The target was a DUF4351 domain-containing protein from Chromatiaceae, possibly a single domain of it. Its site lay on helices that displayed hydrophobic side chains among polar and charged ones.

Target sequence: MIRLPAGLEADFRQELYAFEEQQHMPYVTTVEQAGIQKGLQQGEATILLRQLSTKFGAEAAEQYRTRIESAEPQQLEQWSERILSAETPETIFH

Starting nanobody (VHH): QVQLQESGGGLVQAGGSLRLSCAASGSISDWNFMGWYRQAPGKQREFVAISFGSKAGYAGSVKGRFTISRDNAKNTVYLQMNSLEPEDTAVYYCNVDTFYGDYWGQGTQVTVSA

This is the structural model for those sequences.
Amino acid sequence: MIRLPAGLEADFRQELYAFEEQQHMPYVTTVEQAGIQKGLQQGEATILLRQLSTKFGAEAAEQYRTRIESAEPQQLEQWSERILSAETPETIFH
Amino acid sequence: QVQLQESGGGLVQAGGSLRLSCAASGSISDWNFMGWYRQAPGKQREFVAISFGSKAGYAGSVKGRFTISRDNAKNTVYLQMNSLEPEDTAVYYCNVDTFYGDYWGQGTQVTVSA
């Protein structure tokens, strides 16, 4: 996983430059974009759950697991910044 | 997987400073959590400092005295500890949380004498 997103990102960037020059938008990019977004969401949720368990214990991670696993990436990123200064789990998710 | 090696611990007088280092054996990215925890004898492990991207957080007891930083090019995270107090005496552990797992170093002893 760790190296695959970087390699995929480079290929994706080259593909976007080609689209810009040709001025067309094939339908395949929508499916690829959906798959990339799901993988990113799963990765961010997993990492946040690990940090929640590391900082506040396994019970805290279990309390918020479903909410974290179903959240949109932007929400996960916000919570991942809030946990840095959080003194309790509740201050992350308010 | 990721292996972590702490260094920089030792004996220091109260008011002194130490810099801890944690070298990782794998690539570290901006969206991995990297941090420091400590455990004194007979106590539970407690949070000290954490880094995520360019941002950091600290336990209240060390805020203003400790600074976490990271160098992703060297796969290393640092903890600069200033104004050390006897209550800072503990084994300090490096931690990295990644997609693949939760990784811990072996620990480095910090002892602060009065």
């Amino acid at each position: 996983m760790i190296r695959l997103p970087a390699g995929l990102e480079a290929d994706f960037r080259q593909e976007l430059y080609a689209f810009e020059e040709q001025q067309h938008m094939p339908y395949v990019t929508t499916v690829e974009q959906a798959g990339i977004q799901k993988g990113l969401q799963q990765g961010e949720a997993t990492i946040l759950l690990r940090q929640l368990s590391t900082k506040f214990g396994a019970e805290a991670a279990e309390q918020y697991r479903t909410r974290i696993e179903s959240a949109e990436p932007q929400q996960l990123e916000q919570w991942s910044e809030r946990i840095l200064s959080a003194e309790t789990p509740e201050t992350i998710f308010h | 997987q990721v292996q972590l090696q702490e260094s920089g611990g030792g004996l220091v007088q109260a008011g002194g400073s130490l810099r801890l280092s944690c070298a990782a054996s794998g690539s570290i990215s901006d969206w991995n959590f990297m941090g420091w925890y400590r455990q004194a004898p007979g106590k539970q492990r407690e949070f000290v400092a954490i880094s995520f991207g360019s941002k950091a957080g600290y336990a209240g007891s060390v805020k203003g005295r400790f600074t976490i930083s990271r160098d992703n090019a060297k796969n290393t995270v640092y903890l600069q500890m200033n104004s050390l107090e006897p209550e800072d005496t503990a084994v300090y552990y490096c931690n990295v949380d990644t997609f693949y797992g939760d990784y811990w170093g072996q620990g480095t002893q910090v002892t602060v004498s009065a």

All structures and outcomes were computed, and none was measured experimentally. Numbering runs sequentially along each chain, without an antibody scheme, and residues are the binder's unless assigned to the target.

Initially, Phe33 in CDR1 lay against target Ile47, Leu48, Gln51, Ser80, Ile83 and Leu84. Asp97 in CDR3 hydrogen-bonded to target Gln51 and Thr54, while Lys55 in CDR2 paired with target Glu81. Each candidate was made from, and compared with, the best design so far, called the reference.

## Candidate 1

Trp31His signalled a possible loss of predicted affinity. Tryptophan had rested on target Ile47, whereas histidine only grazed target Ile47 and Glu77. The smaller, more polar ring probably buried less hydrophobic surface, and it was not kept.

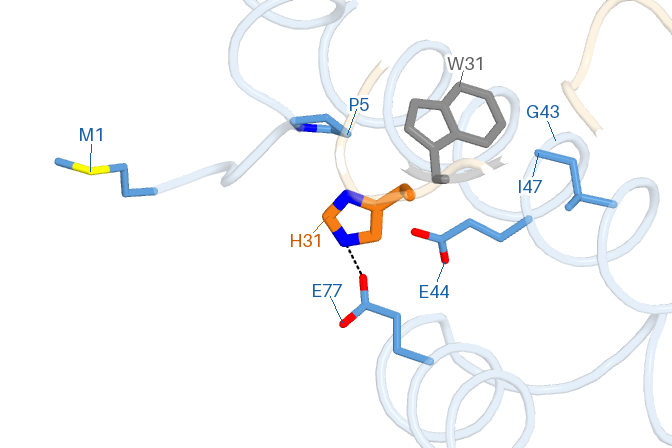
Trp31His, with the old side chain gray, the new one orange, and target residues, including Ile47 and Glu77, blue. The close-ups each come from a single predicted structure, whose polar contacts are dashed; the discussion ignores those that don't recur across predictions.

## Candidate 2

If tested, Phe52Arg with Tyr100Asp was expected to outperform the reference. Arg52 preserved packing against target Ser80 and Leu84 and added salt bridges to target Glu44 and Glu77. Asp100 met target Ala6, and Trp31 reached target Leu40. Charge pairing plausibly helped, though neither substitution was isolated. Both entered the reference.

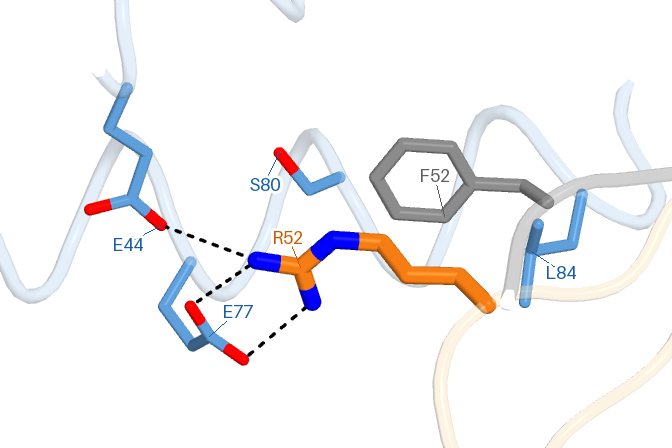
Phe52Arg among target Glu44, Glu77, Ser80 and Leu84.

## Candidate 3

For Ser29Asp, Arg52Leu, Gly57Thr and Gly101Phe, the predicted binding outcome was a large loss. The nanobody could not be placed reliably. Leucine could not sustain the salt bridges of Arg52, one possible cause among several, and the reference stood.

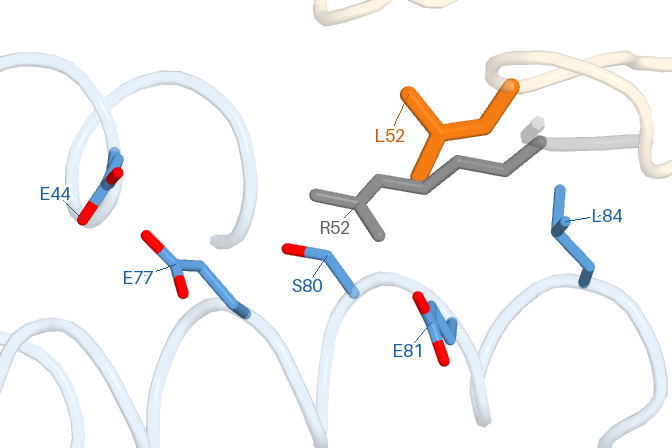
Arg52Leu near target Glu44, Glu77 and Ser80.

## Candidate 4

Gly53Arg signalled a possible gain in predicted affinity. Glycine had made no lasting contact, but arginine lay against target Glu77 and formed a salt bridge. Another cation at this acidic patch apparently outweighed the lost contact between Trp31 and target Leu40. Arg53 was carried forward.

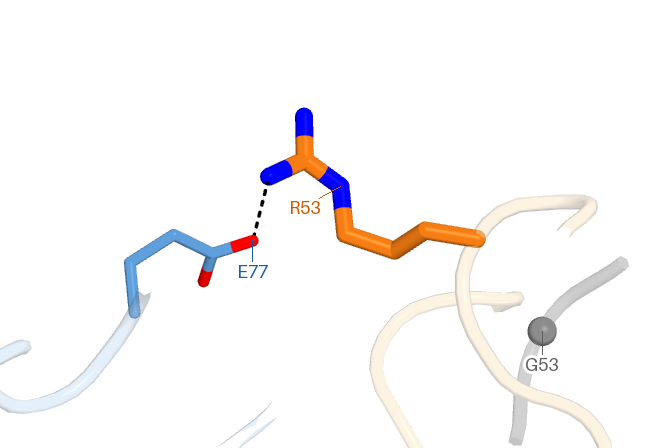
Gly53Arg beside target Glu77.

## Candidate 5

In a test, Ala56Thr was expected to finish level with the reference. Both side chains merely brushed target Leu84, suggesting a peripheral position. The reference was unchanged.

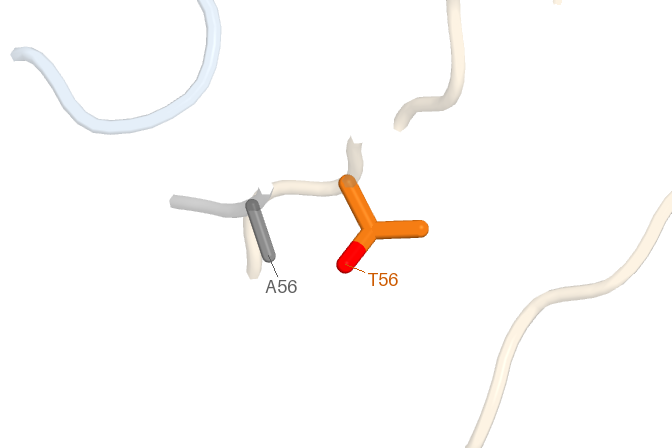
Ala56Thr, with no target residue near enough to draw.

## Candidate 6

The computed binding outcome for Asn32Ser was a loss. A faint contact with target Ile47 vanished. Asp97 exchanged its hydrogen bond to target Thr54 for a salt bridge to target Arg50, Phe99 left target Thr46, and Arg45 bonded to the target Thr54 backbone. These mixed changes gave no clear explanation, and the reference stood.

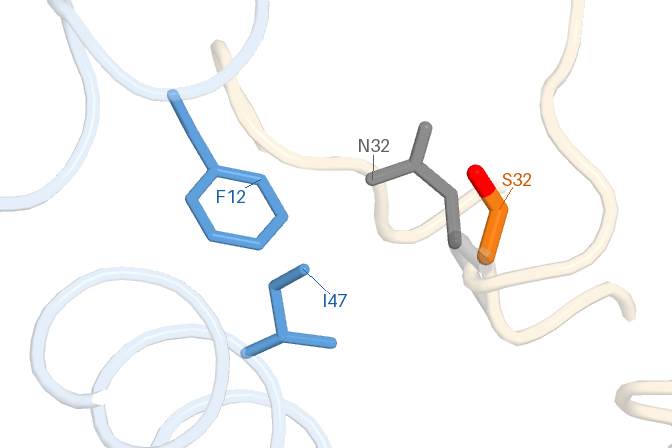
Asn32Ser with target Phe12 and Ile47.

## Candidate 7

Together, Asn32Ser, Ala56Thr, Thr98Asp and Asp102Ala pointed to a possible gain in modelled affinity. Asp98 retained the backbone hydrogen bond to target Arg50, which Ala102 only skimmed, and the contacts did not explain the improvement. Since the first two substitutions had not helped singly, it presumably arose from the CDR3 changes or the combination. All four joined the reference.

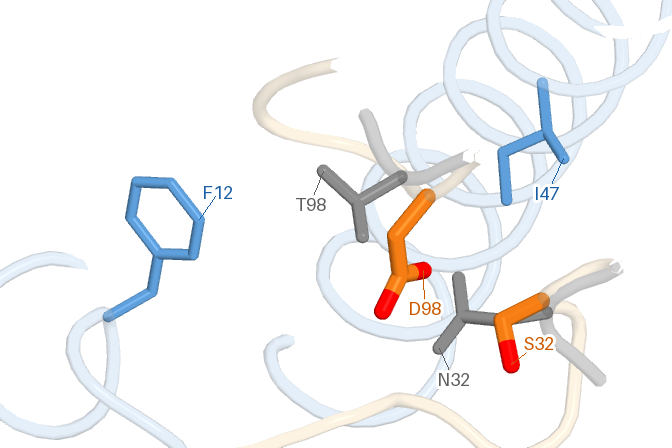
Thr98Asp and Asn32Ser with target Phe12 and Ile47.

## Candidate 8

If tested, Ser29Ile, Trp31Glu, Asp98Phe and Phe99Trp were expected to trail the reference. Position 31 lost its packing against target Leu40 and Glu44, the latter perhaps repelling the new glutamate. Position 99 moved from target Ile47 to Gly43 and lost its backbone bond to target Arg50. None was kept.

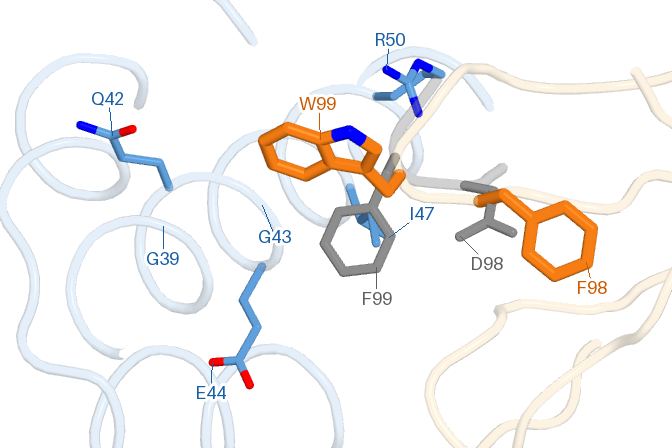
Phe99Trp and Asp98Phe near target Gly43, Ile47 and Arg50.

## Candidate 9

For Ser54Thr, predicted binding came out even with the reference. Neither residue engaged the target steadily, so the added methyl probably had nothing to act on. Serine stayed.

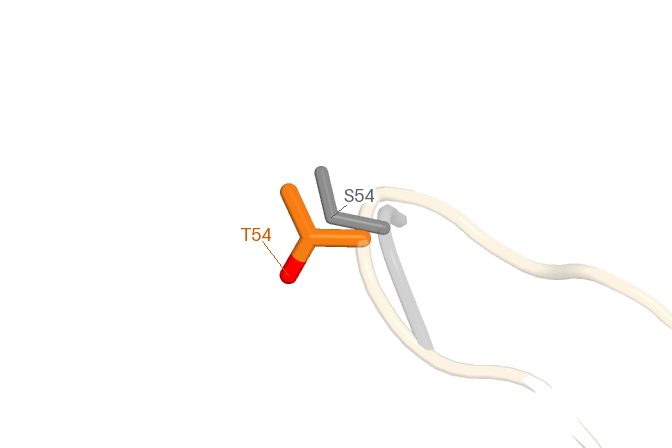
Ser54Thr, with the old binder overlaid on the new pose and no target residue within drawing range.

## Candidate 10

Arg53His, Asn95Lys, Asp98Tyr and Gly101Pro flagged a possible large drop in predicted affinity. No dependable binding geometry emerged. Removing the arginine paired with target Glu77, or constraining CDR3 with proline, may have contributed. The set was discarded.

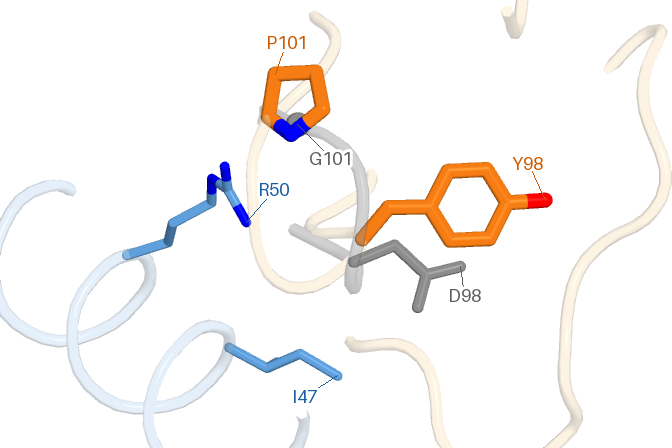
Asp98Tyr and Gly101Pro, overlaid on the earlier pose, with target Ile47 and Arg50.

## Candidate 11

On testing, Ser29Phe with Lys55Tyr was expected to fall far behind the reference. Tyr55 lay against target Glu81 and Leu84 without lysine's salt bridge, while position 29 traded a glancing contact with target Ile47 for one with target Arg13. Packing seemed a poor replacement for charge pairing, although the two effects were inseparable. Neither substitution was kept.

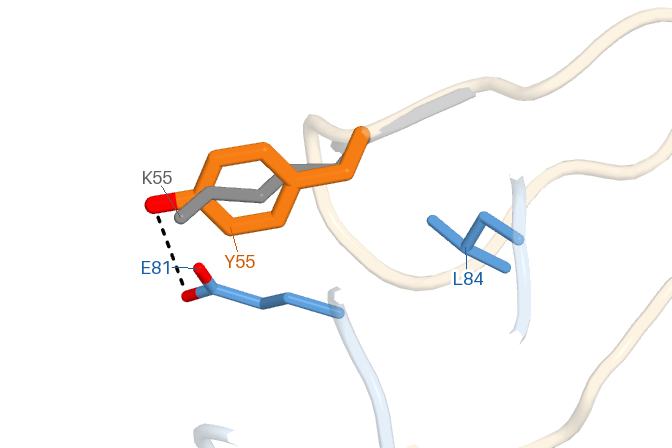
Lys55Tyr with target Glu81 and Leu84, the old binder overlaid on the new pose.

## Candidate 12

The modelled binding outcome for Asp97Phe was a loss. The ring contacted target Arg50, Gln51 and Thr54 but could not reproduce aspartate's hydrogen bonds to the latter two. The backbone bond to target Arg50 also passed from Phe99 to Gly101. This polar patch appeared to prefer a hydrogen-bonding partner, and Asp97 remained.

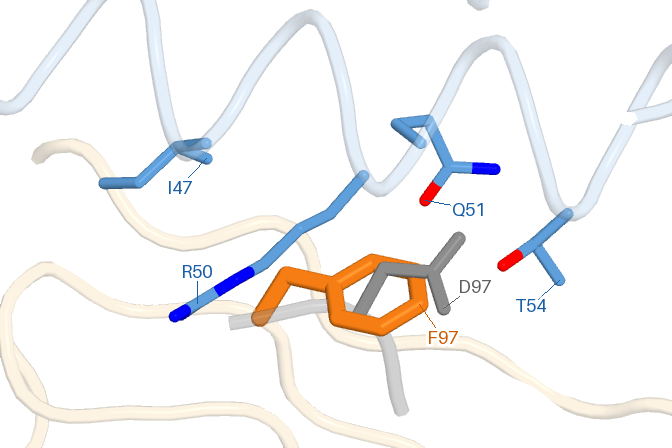
Asp97Phe among target Ile47, Arg50, Gln51 and Thr54.

## Candidate 13

Arg52Thr, Lys55Arg, Asp97Glu and Ala102Asp indicated a possible steep fall in computed affinity. The complex was too uncertain to interpret. Thr52 lacked the charge for target Glu44 and Glu77, and the longer side chains at 55 and 97 might have misaligned polar contacts. The reference held.

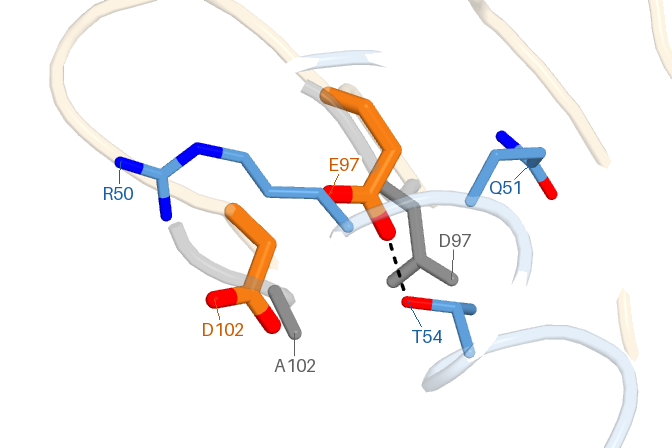
Asp97Glu and Ala102Asp near target Arg50, Gln51 and Thr54.

## Candidate 14

If tested, Phe33Leu, Asn95Asp, Asp97Ile and Asp100His were expected to finish far below the reference. No trustworthy arrangement was found. Losing both the broadly packed Phe33 ring and the hydrogen-bonding Asp97 carboxylate was a plausible cause. All four were dropped.

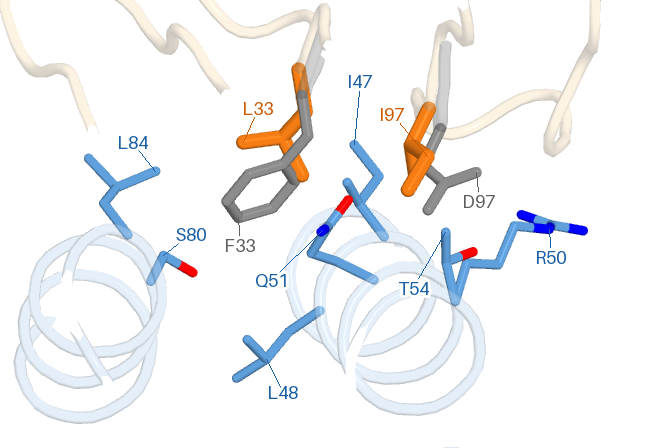
Phe33Leu and Asp97Ile, overlaid on the earlier pose, near target Ile47, Gln51, Thr54 and Leu84.

## Candidate 15

For Phe33Gln with Gly57Val, the predicted binding outcome was a large loss. Glutamine only brushed target Gln51 and Leu84, where phenylalanine had packed extensively. Val57 reached target Glu81 and Leu84, but the nanobody shifted and Tyr37 lost its hydrogen bond to target Gln51. A hydrophobic anchor had probably been removed, though valine may have contributed. The reference stood.

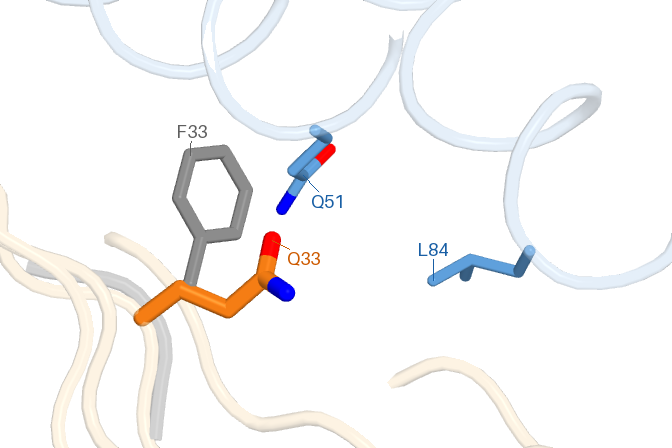
Phe33Gln with target Gln51 and Leu84, the old binder overlaid on the new pose.

## Candidate 16

Ser29Tyr, Asn95Thr, Phe99Gln and Gly101Glu suggested a possible decline in predicted affinity. Gln99 sat against target Gly43, giving up phenylalanine's contact with target Ile47 and backbone bond to target Arg50. Tyr37 and Asp97 lost hydrogen bonds to target Gln51, which a new salt bridge from Asp97 to target Arg50 apparently did not offset. None was retained.

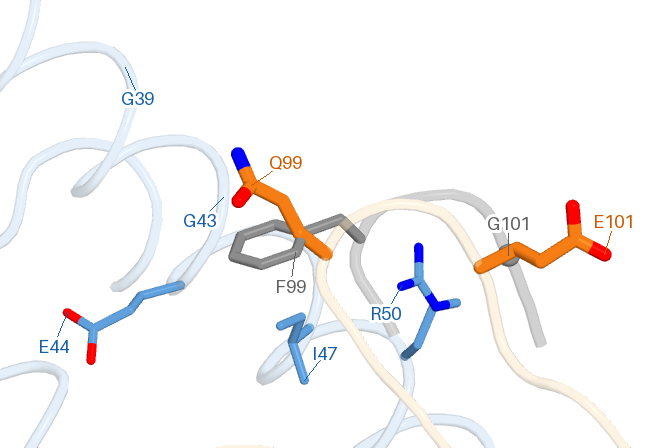
Phe99Gln and Gly101Glu near target Gly43, Ile47 and Arg50.

## Candidate 17

In a test, Trp31Leu, Lys55Met, Asp98Val and Asp100Trp were expected to lag behind the reference. Leu31 lacked tryptophan's packing against target Leu40 and Glu44, and neutral Met55 touched target Leu84 instead of pairing with target Glu81. Either loss could have mattered, and the set was rejected.

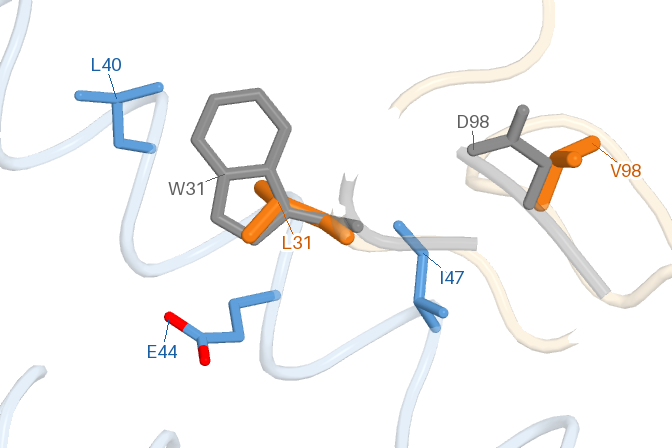
Trp31Leu and Asp98Val with target Leu40, Glu44 and Ile47.

## Candidate 18

The computed binding outcome for Arg52Thr, Thr56Tyr, Phe99Leu and Gly101Gln was a large loss. Thr52 met target Leu84, but the salt bridges from both positions 52 and 53 disappeared. Leu99 still reached target Ile47 without the backbone bond to target Arg50. These polar losses probably contributed, and the reference remained.

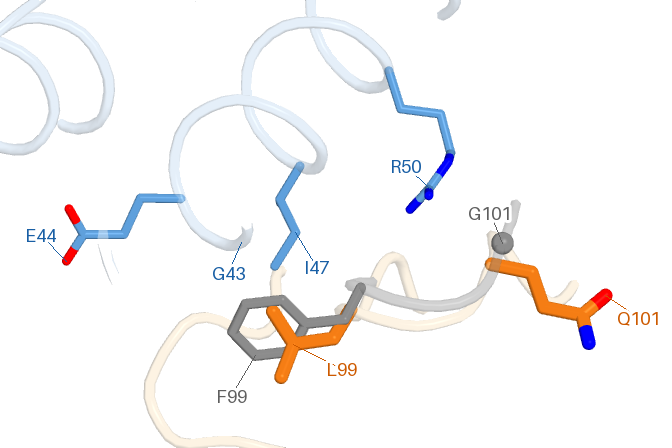
Phe99Leu and Gly101Gln near target Gly43, Ile47 and Arg50.

## The resulting design

Candidate 7 was the best overall, predicted to bind far better than the start. It carried Asn32Ser, Phe52Arg, Gly53Arg, Ala56Thr, Thr98Asp, Tyr100Asp and Asp102Ala.

Final sequence: QVQLQESGGGLVQAGGSLRLSCAASGSISDWSFMGWYRQAPGKQREFVAISRRSKTGYAGSVKGRFTISRDNAKNTVYLQMNSLEPEDTAVYYCNVDDFDGAYWGQGTQVTVSA

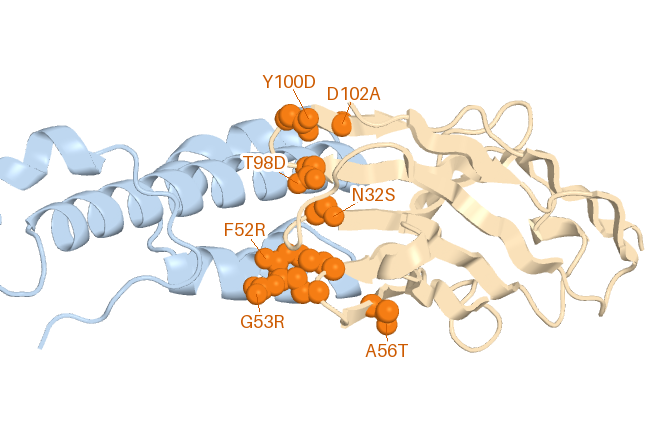
The final complex, with the target pale blue, the binder pale orange, and side chains differing from the start as orange spheres.

## What the target favored

The predictions favored a hydrophobic center with matched polar groups around it. Phe33 covered the surface around target Ile47, Leu48, Ile83 and Leu84, supported by Ile50 and flanked by aromatic Trp31 and Phe99. Long cationic side chains at 52, 53 and 55 complemented target Glu44, Glu77 and Glu81. A compact hydrogen-bonding aspartate at 97, with framework Tyr37 and Arg45, engaged target Gln51 and Thr54, while the backbone at 98 and 99 held target Arg50.

The predictions argued against histidine at 31 and a hydrophobic ring at 97. Less directly, because those substitutions came in groups, they disfavored replacing Phe33 or Phe99 and removing positive charge from CDR2, even where new packing appeared in exchange.